Student: What kind of surface does this minibinder cover on its target, a Crp/Fnr family transcriptional regulator from Pseudomonadota? Here are the starting sequences.

Target: MGHGMSEQKAPSQNTVRAICALGLVKGVPPEVAAHVASLARVDVLPGGAGVFTQGAVAQRAYAVLVGAVRIRQIGSDGAQALMRMIAPGEMFGTVALFTEGYYPADAETAMPSHIASWSKADFMALTMHSPQIAINIIGMVGQRLANVQNRLREMATQSAEQRIAHALLMLVEQSGAVQAGACEICIPLRRRDVAELAGTTLYTASRQLAAWEKVGLLARSRQMLVVRDANKLRRIAQGGLL

Binder: SKKKTPSDILIEMMRLVGKIVNDGSSLTDEELEEALESMEKLVKKLKKMLSGEPVNTDPFDSFLKNIETFVS

Predicted structure:
């Protein structure tokens, strides 16, 4: 430690690279992406750390650079539901910032994570000075709405088996490291997390995951799930019988 | 000034998204239709403001389609 107050440090090259890979800055000139990175606060958090709390005044927009975040909402009956997992490269806490409202859910790290964030003032200024950033935000919000609508349709028409398959496939798409037809989900998932994402009971999700592990469709690598045959899981999600 | 900026329009658009997403189940069909019409107007205005920029505005059309689907 130095003898005086810490200086404000420029972000590391790895941090700048991670911020420049965000969808937020897709297609912007490199100097604009660097400016976005220069305005970021980056926090290194352990697993289980709170990022924001349901009901708190929304003052910052966030992105995951490394690790993962759980978005969990507490209903009026006190029941908790896992709404989403946020993977590296994805933003969260953005819509509430525009509405001058409150965060609608808790955000908590699922593992050791590097979280970038921007104040409301800085985030709004970025949209004023770069039309491409505004377009990127609209694209990200639009894609999230499409995903929510697809999930609502799935919930209305599909079995628990199909919904569990869809939840796993979505996680593969968000965070999968694909190798030779196998996809590692790089987020530690409890069976309860899968049950909550799929809108089913812990018992049902646990039985389904165990059955798929037994037949080699899924495997575990320490605390991570591996999907050994994503095409087969996709067929299950679509209601196909093997 | 009295003239809205692209950022002002984006803020209005995101407020409508929040209303639809967070309060949609408590809105009447008429209120949802009004929100959709307002969104269409805001997107049209923002596209016009950006028409001189070297940007791809296809995400606006996809966004409107996704909002329309979500409201229905």
């Amino acid at each position: 430690m130095g003898h005086g107050m810490s200086e404000q440090k420029a972000p590391s090259q790895n941090t700048v690279r991670a911020i420049c890979a965000l969808g937020l800055v897709k297609g912007v000139p490199p100097e604009v992406a660097a400016h976005v990175a220069s305005l970021a606060r980056v926090d290194v958090l352990p697993g289980g750390a709170g990022v924001f709390t349901q009901g708190a005044v929304a003052q910052r927009a966030y992105a995951v650079l490394v690790g993962a975040v759980r978005i969990r909402q507490i209903g009026s009956d006190g029941a908790q539901a896992l709404m989403r997992m946020i993977a590296p490269g994805e933003m969260f806490g953005t819509v509430a910032l525009f509405t001058e409202g409150y965060y609608p859910a808790d955000a908590e790290t699922a593992m050791p994570s590097h979280i970038a964030s921007w104040s409301k003032a800085d985030f709004m200024a970025l949209t004023m000075h770069s039309p491409q950033i505004a377009i990127n935000i609209i694209g990200m919000v639009g894609q999230r709405l499409a995903n929510v609508q697809n999930r609502l349709r799935e919930m209305a028409t599909q079995s628990a088996e199909q919904r569990i398959a869809h939840a796993l496939l979505m996680l593969v798409e968000q965070s999968g490291a694909v190798q030779a037809g196998a996809c590692e989900i790089c987020i530690p998932l409890r069976r309860r997390d899968v049950a909550e994402l799929a809108g089913t009971t812990l018992y049902t999700a646990s039985r389904q995951l165990a059955a798929w592990e037994k037949v080699g469709l899924l495997a575990r690598s320490r605390q991570m799930l591996v999907v050994r045959d994503a095409n087969k899981l996709r067929r299950i999600a679509q209601g196909g019988l093997l | 000034s009295k003239k809205k900026t692209p950022s002002d329009i984006l803020i209005e658009m995101m407020r409508l998204v929040g209303k639809i997403v967070n309060d949609g189940s408590s809105l009447t069909d008429e209120e949802l239709e009004e929100a959709l019409e307002s969104m269409e107007k805001l997107v049209k205005k923002l596209k016009k403001m950006l028409s001189g920029e070297p940007v791809n505005t296809d995400p606006f059309d996809s966004f409107l389609k996704n909002i329309e689907t979500f409201v229905s």

Tutor: It covers a mostly helical, largely hydrophobic patch that includes the target's Phe98, Ile135, Ile138, Val141 and Leu145. The first and third of the binder's three helices make most of the contacts. All structures and binding outcomes here come from computational prediction, not from experiment.

Student: What happens on changing the binder's leucine 10 to asparagine and arginine 15 to glutamate?

Tutor: Predicted affinity falls. In the first helix, Leu10 nestles among the target's Phe98, Thr127, Ala134 and Ile138, whereas polar Asn10 keeps only Ala134. Reversing the charge at position 15 also removes a salt bridge to the target's Glu100. Either loss could be responsible.

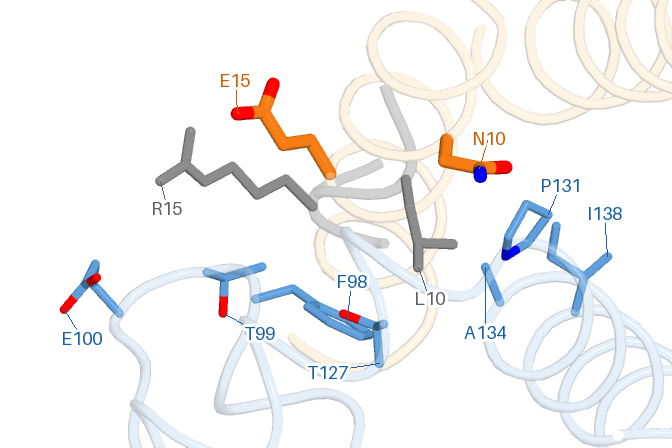
Leucine 10 to asparagine and arginine 15 to glutamate near the target's Phe98, Glu100 and Ala134, with old side chains gray, new ones orange and target residues blue. Only one of the repeated predictions is pictured each time, with dashes for its possible hydrogen bonds; a bond that most other predictions lack is treated as absent in the text.

Student: How about isoleucine 11 to valine with phenylalanine 63 to leucine?

Tutor: Predicted affinity holds about level. Val11 keeps the target's Phe98 but loses Met124, while Leu63, in the third helix, trades the target's Ile138 and Val141 for Gly142. New hydrophobic contacts elsewhere may compensate. The starting design remains the best design so far.

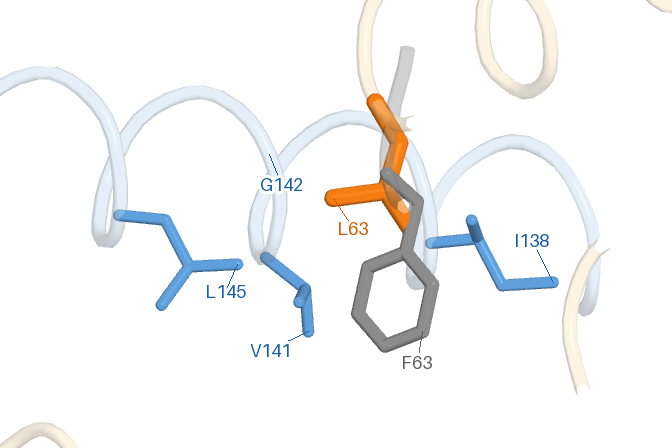
Phenylalanine 63 to leucine, beside the target's Ile138, Val141 and Gly142.

Student: And valine 17 to glycine, valine 21 to alanine and asparagine 66 to isoleucine?

Tutor: This mutant is predicted to diminish binding, and its placement on the target is uncertain. It removes the side chain resting on the target's Val141, shortens one near Leu145, and gives up the amide that hydrogen-bonds to the Gly142 backbone. Glycine may also weaken the helix, but the causes cannot be separated.

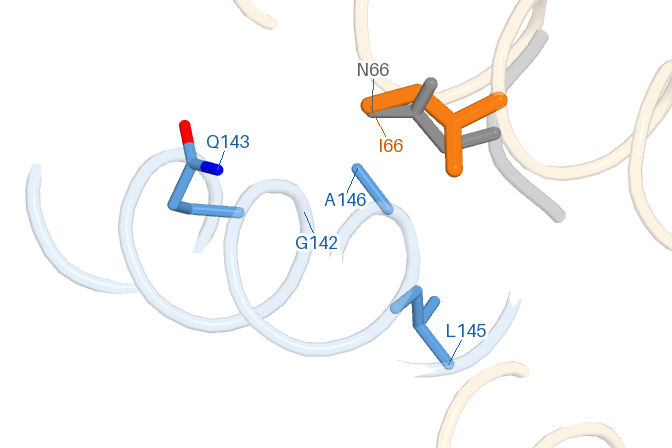
Asparagine 66 to isoleucine, near the target's Gly142 and Ala146.

Student: What about serine 7 to histidine and glutamate 33 to glutamine?

Tutor: Predicted affinity rises, making this the best design so far. Like serine, His7 hydrogen-bonds to the target's Thr127 and touches Met128, but its ring also reaches Met124. Position 33, in the second helix, has no lasting target contact either way, so histidine is the likelier contributor, though it is not tested alone. The gain comes despite the binder's Arg15 losing its salt bridge.

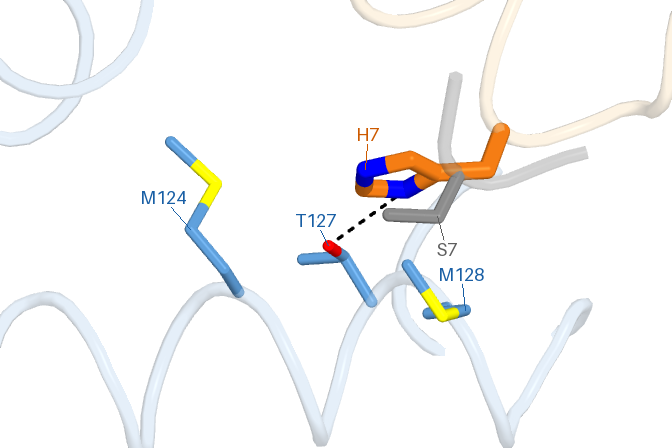
Serine 7 to histidine, beside the target's Met124, Thr127 and Met128.

Student: Building on that, what of methionine 14 to isoleucine, asparagine 56 to aspartate and asparagine 66 to aspartate?

Tutor: Together they are predicted to diminish binding. Ile14 keeps the target's Phe98 but exchanges Ile137 and Val141 for Ile138, perhaps because a shorter, branched chain cannot follow methionine's path. Both aspartates retain their predecessors' contacts, although they add negative charge.

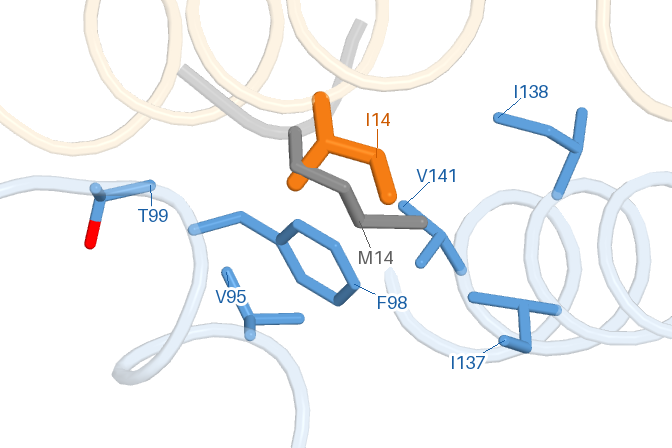
Methionine 14 to isoleucine, among the target's Phe98, Ile137, Ile138 and Val141.

Student: What does asparagine 56 to aspartate do alone?

Tutor: It leaves predicted affinity essentially unchanged, and is not kept. This loop residue hydrogen-bonds to the target's Gln132 through backbone, which survives the replacement. The previous decline therefore probably involves position 14, position 66 or both.

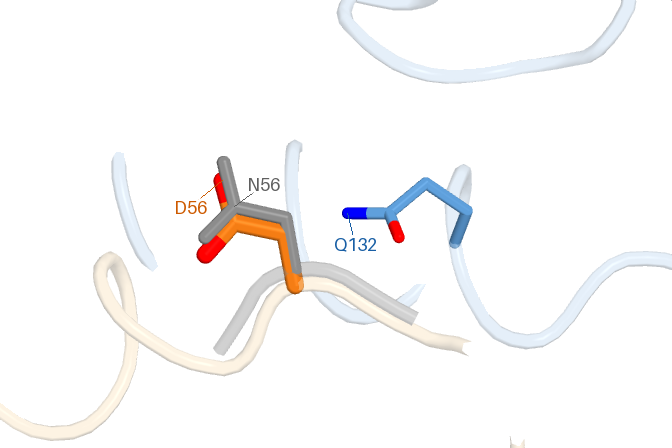
Asparagine 56 to aspartate, next to the target's Gln132.

Student: And leucine 10 to phenylalanine?

Tutor: That replacement is predicted to boost binding, and joins the best design so far. Phe10 retains leucine's contacts with the target's Phe98, Thr127, Ala134 and Ile138, and adds Ile137. The larger ring probably fills this hydrophobic pocket more completely.

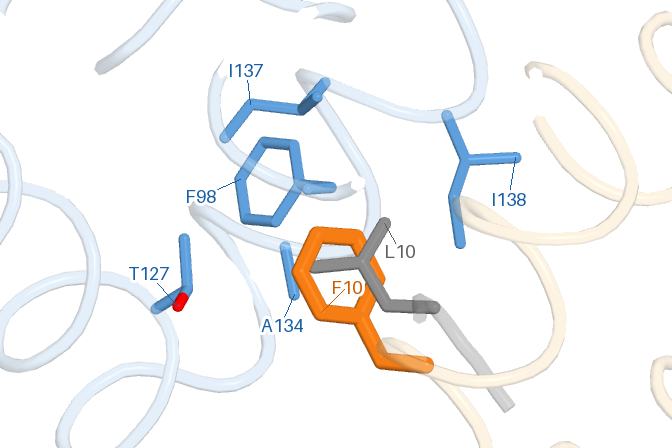
Leucine 10 to phenylalanine, surrounded by the target's Phe98, Thr127, Ala134, Ile137 and Ile138.

Student: Suppose we then change phenylalanine 10 to valine and arginine 15 to asparagine?

Tutor: Predicted affinity falls sharply. Val10 reaches only the target's Phe98, and the binder's neighboring Ile11 loses its hold on Phe98 and Met124. Position 15 merely grazes the target before and after, so an underfilled pocket is the more plausible cause.

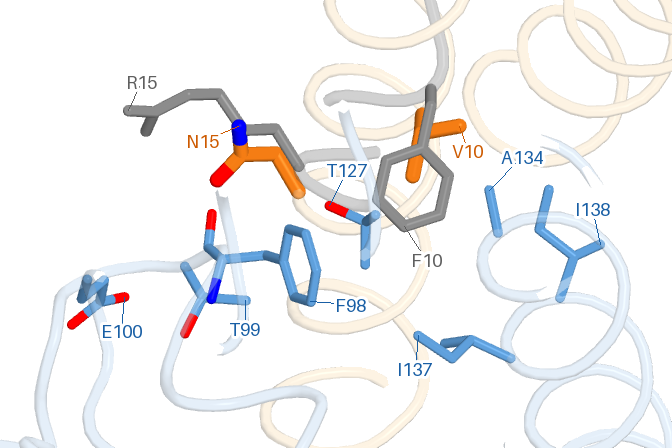
Phenylalanine 10 to valine and arginine 15 to asparagine, near the target's Phe98, Thr99 and Ile138.

Student: How do arginine 15 to lysine, valine 21 to leucine and methionine 39 to phenylalanine fare?

Tutor: Predicted affinity rises, and all three enter the best design so far. Val21 touches the target's Leu145, while the longer Leu21 also reaches Val95 and Arg144. Lys15 only skims the surface, and Phe39 has no persistent target contact. Leucine's added reach is an appealing explanation, but the gain belongs to the set.

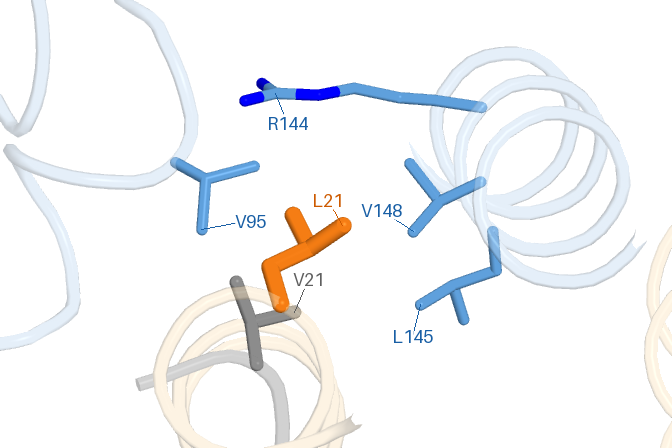
Valine 21 to leucine, beside the target's Val95, Arg144 and Leu145.

Student: What about leucine 46 to glutamine?

Tutor: Predicted affinity hardly moves, so leucine stays. From the second helix it only brushes the target's Ile138, and glutamine makes no stable contact, so there is probably little to lose.

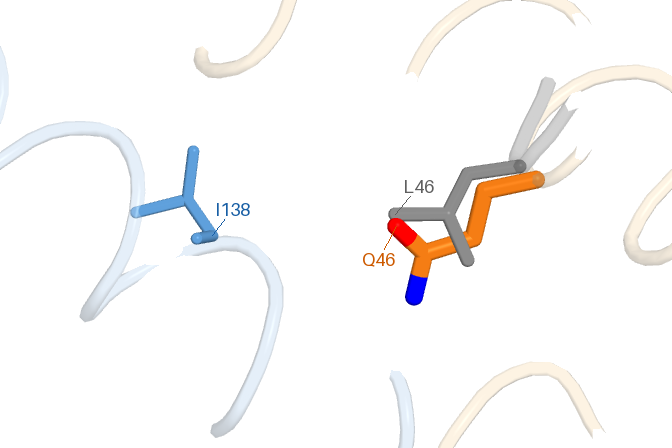
Leucine 46 to glutamine, near the target's Ile138.

Student: And phenylalanine 10 to tryptophan, asparagine 22 to tyrosine and threonine 69 to methionine?

Tutor: The combination is predicted to diminish binding. Trp10 keeps phenylalanine's contacts and adds a hydrogen bond to the target's Ala134 backbone. Tyr22 gains the target's Val95, Ala96 and Thr99 and lies more closely against Pro104, while Met69 loses a backbone hydrogen bond to the target's Arg153. That loss or unseen strain might matter, but the mostly richer contacts do not explain the decline.

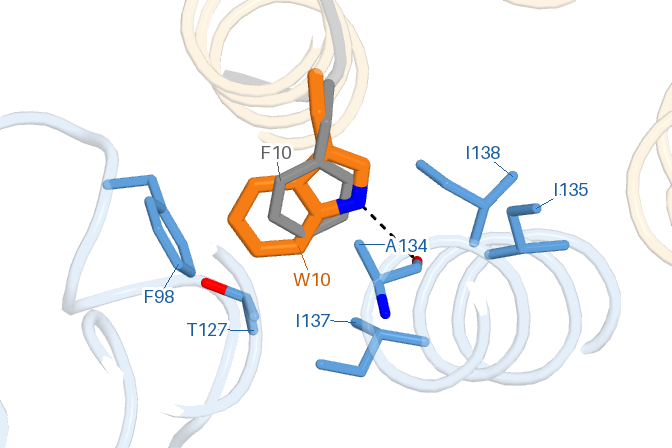
Phenylalanine 10 to tryptophan, among the target's Phe98, Ala134, Ile137 and Ile138.

Student: What happens with phenylalanine 10 to serine, leucine 21 to lysine and proline 59 to valine?

Tutor: Predicted affinity falls steeply, and no reliable bound arrangement emerges. Serine is too small to fill the pocket, lysine brings positive charge toward the target's Arg144, and valine replaces a proline lying against the target's Ile135. Any of these could contribute.

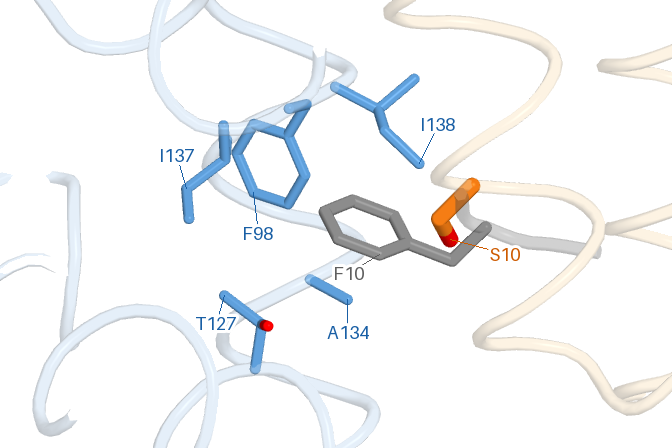
Phenylalanine 10 to serine, near the target's Phe98, Ala134 and Ile138.

Student: How about phenylalanine 60 to tyrosine and asparagine 66 to glutamine?

Tutor: This pair is predicted to diminish binding greatly. Tyr60 still meets the target's Ile135 and Ile138, while Gln66 keeps Ala146, leaves Gly142 and hydrogen-bonds to Gln143. Elsewhere, contacts with the target's Val95 and Arg153 disappear. Burying tyrosine's hydroxyl among hydrophobic groups may be costly, or the longer glutamine may shift the third helix.

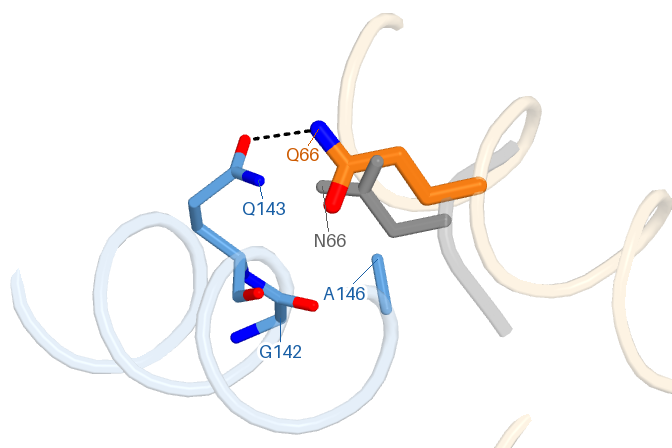
Asparagine 66 to glutamine, beside the target's Gly142, Gln143 and Ala146.

Student: And leucine 27 to tyrosine with leucine 42 to alanine?

Tutor: Predicted affinity stays about the same, and neither is kept. Position 27 lies in a loop and 42 in the second helix, and neither engages the target consistently, before or after.

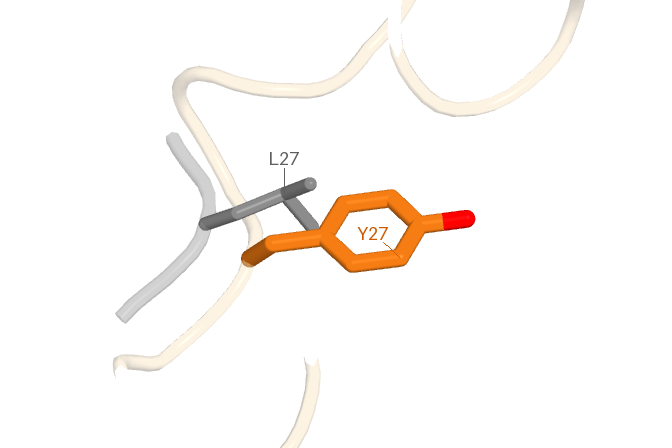
Leucine 27 to tyrosine, with no target residue close enough to show.

Student: What of leucine 32 to valine together with leucine 46 to glutamine?

Tutor: There is no appreciable change in predicted affinity, so both leucines remain. Position 32 makes no regular target contact, and Gln46, like leucine, only grazes the target's Ile138.

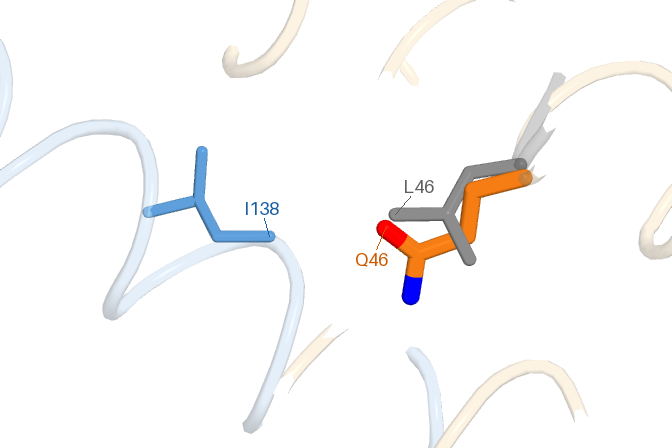
Leucine 46 to glutamine, shown with the target's Ile138.

Student: What about methionine 13 to leucine and valine 43 to alanine?

Tutor: Predicted affinity falls. Leu13 still touches the target's Ile138, and position 43 remains outside the interface. However, the binder's Leu21 loses the target's Val95, Phe63 shifts from Ile138 to Leu145, and Asn66 leaves Gly142. Altered packing between the binder's helices may be the cause.

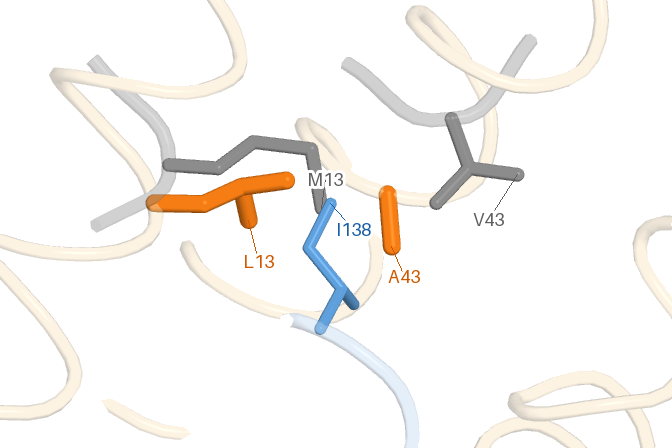
Methionine 13 to leucine and valine 43 to alanine, with the target's Ile138.

Student: And leucine 32 to valine by itself?

Tutor: Predicted affinity is again steady, and the replacement is not adopted. Neither side chain holds on to the target, consistent with the earlier paired result.

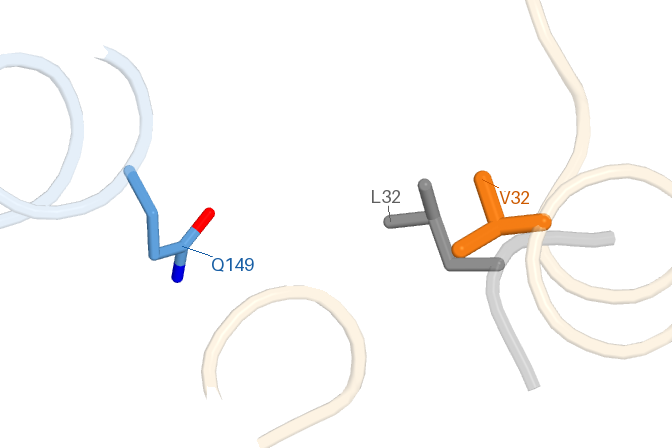
Leucine 32 to valine, with the target's Gln149.

Student: What does aspartate 29 to glutamate do?

Tutor: It is predicted to diminish binding. This second-helix position has no sustained target contact in either form, yet the binder's Leu21 loses the target's Val95 and Arg144, and Leu50 loses Pro131. The effect appears indirect, and the contacts do not reveal how it arises.

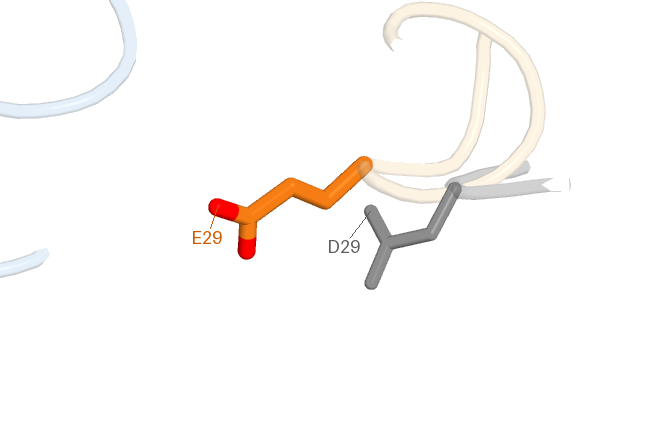
Aspartate 29 to glutamate, with no target residue near enough to draw.

Student: Which design comes out best overall?

Tutor: The one carrying His7, Phe10, Lys15, Leu21, Gln33 and Phe39. Its predicted affinity is far above that of the starting design, and its interface is modelled with confidence.

Final binder: SKKKTPHDIFIEMMKLVGKILNDGSSLTDEELQEALESFEKLVKKLKKMLSGEPVNTDPFDSFLKNIETFVS

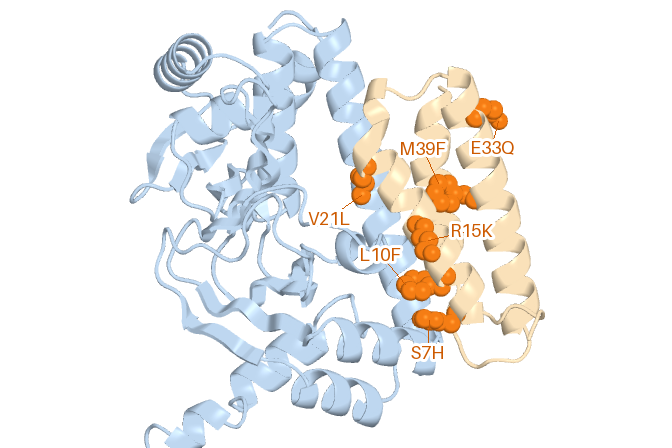
The whole final complex, with the target pale blue, the binder pale orange and side chains that differ from the start as orange spheres.

Student: So what does this target want from a binder?

Tutor: The predictions favor a broad hydrophobic face with polar contacts at its edges. The clearest preference is at binder position 10, where phenylalanine improves on leucine in the pocket around the target's Phe98, Ala134, Ile137 and Ile138. With less certainty, they favor histidine at 7, combining a hydrogen bond to the target's Thr127 with ring packing, and leucine at 21, reaching the target's Val95, Arg144 and Leu145.

Between those positions, the binder's hydrophobic Ile11, Met13, Met14 and Val17 cover the target from Phe98 to Val141. On the third helix, the binder's Pro59, Phe60 and Phe63 cover the target's Ile135 and Ile138, Ile67 and Phe70 meet Leu145, and the compact Asn66 sits against Gly142.

The predictions argue against small or polar residues at binder position 10. Mutants that shrink 17 and 21, put a charge at 21, add a hydroxyl at 60 or replace Asn66 also fare worse, though always with other replacements present. Positions 32, 46 and 56 tolerate the replacements tried, but extra contacts are no guarantee of higher predicted affinity, and even a conservative change outside the interface can lower it.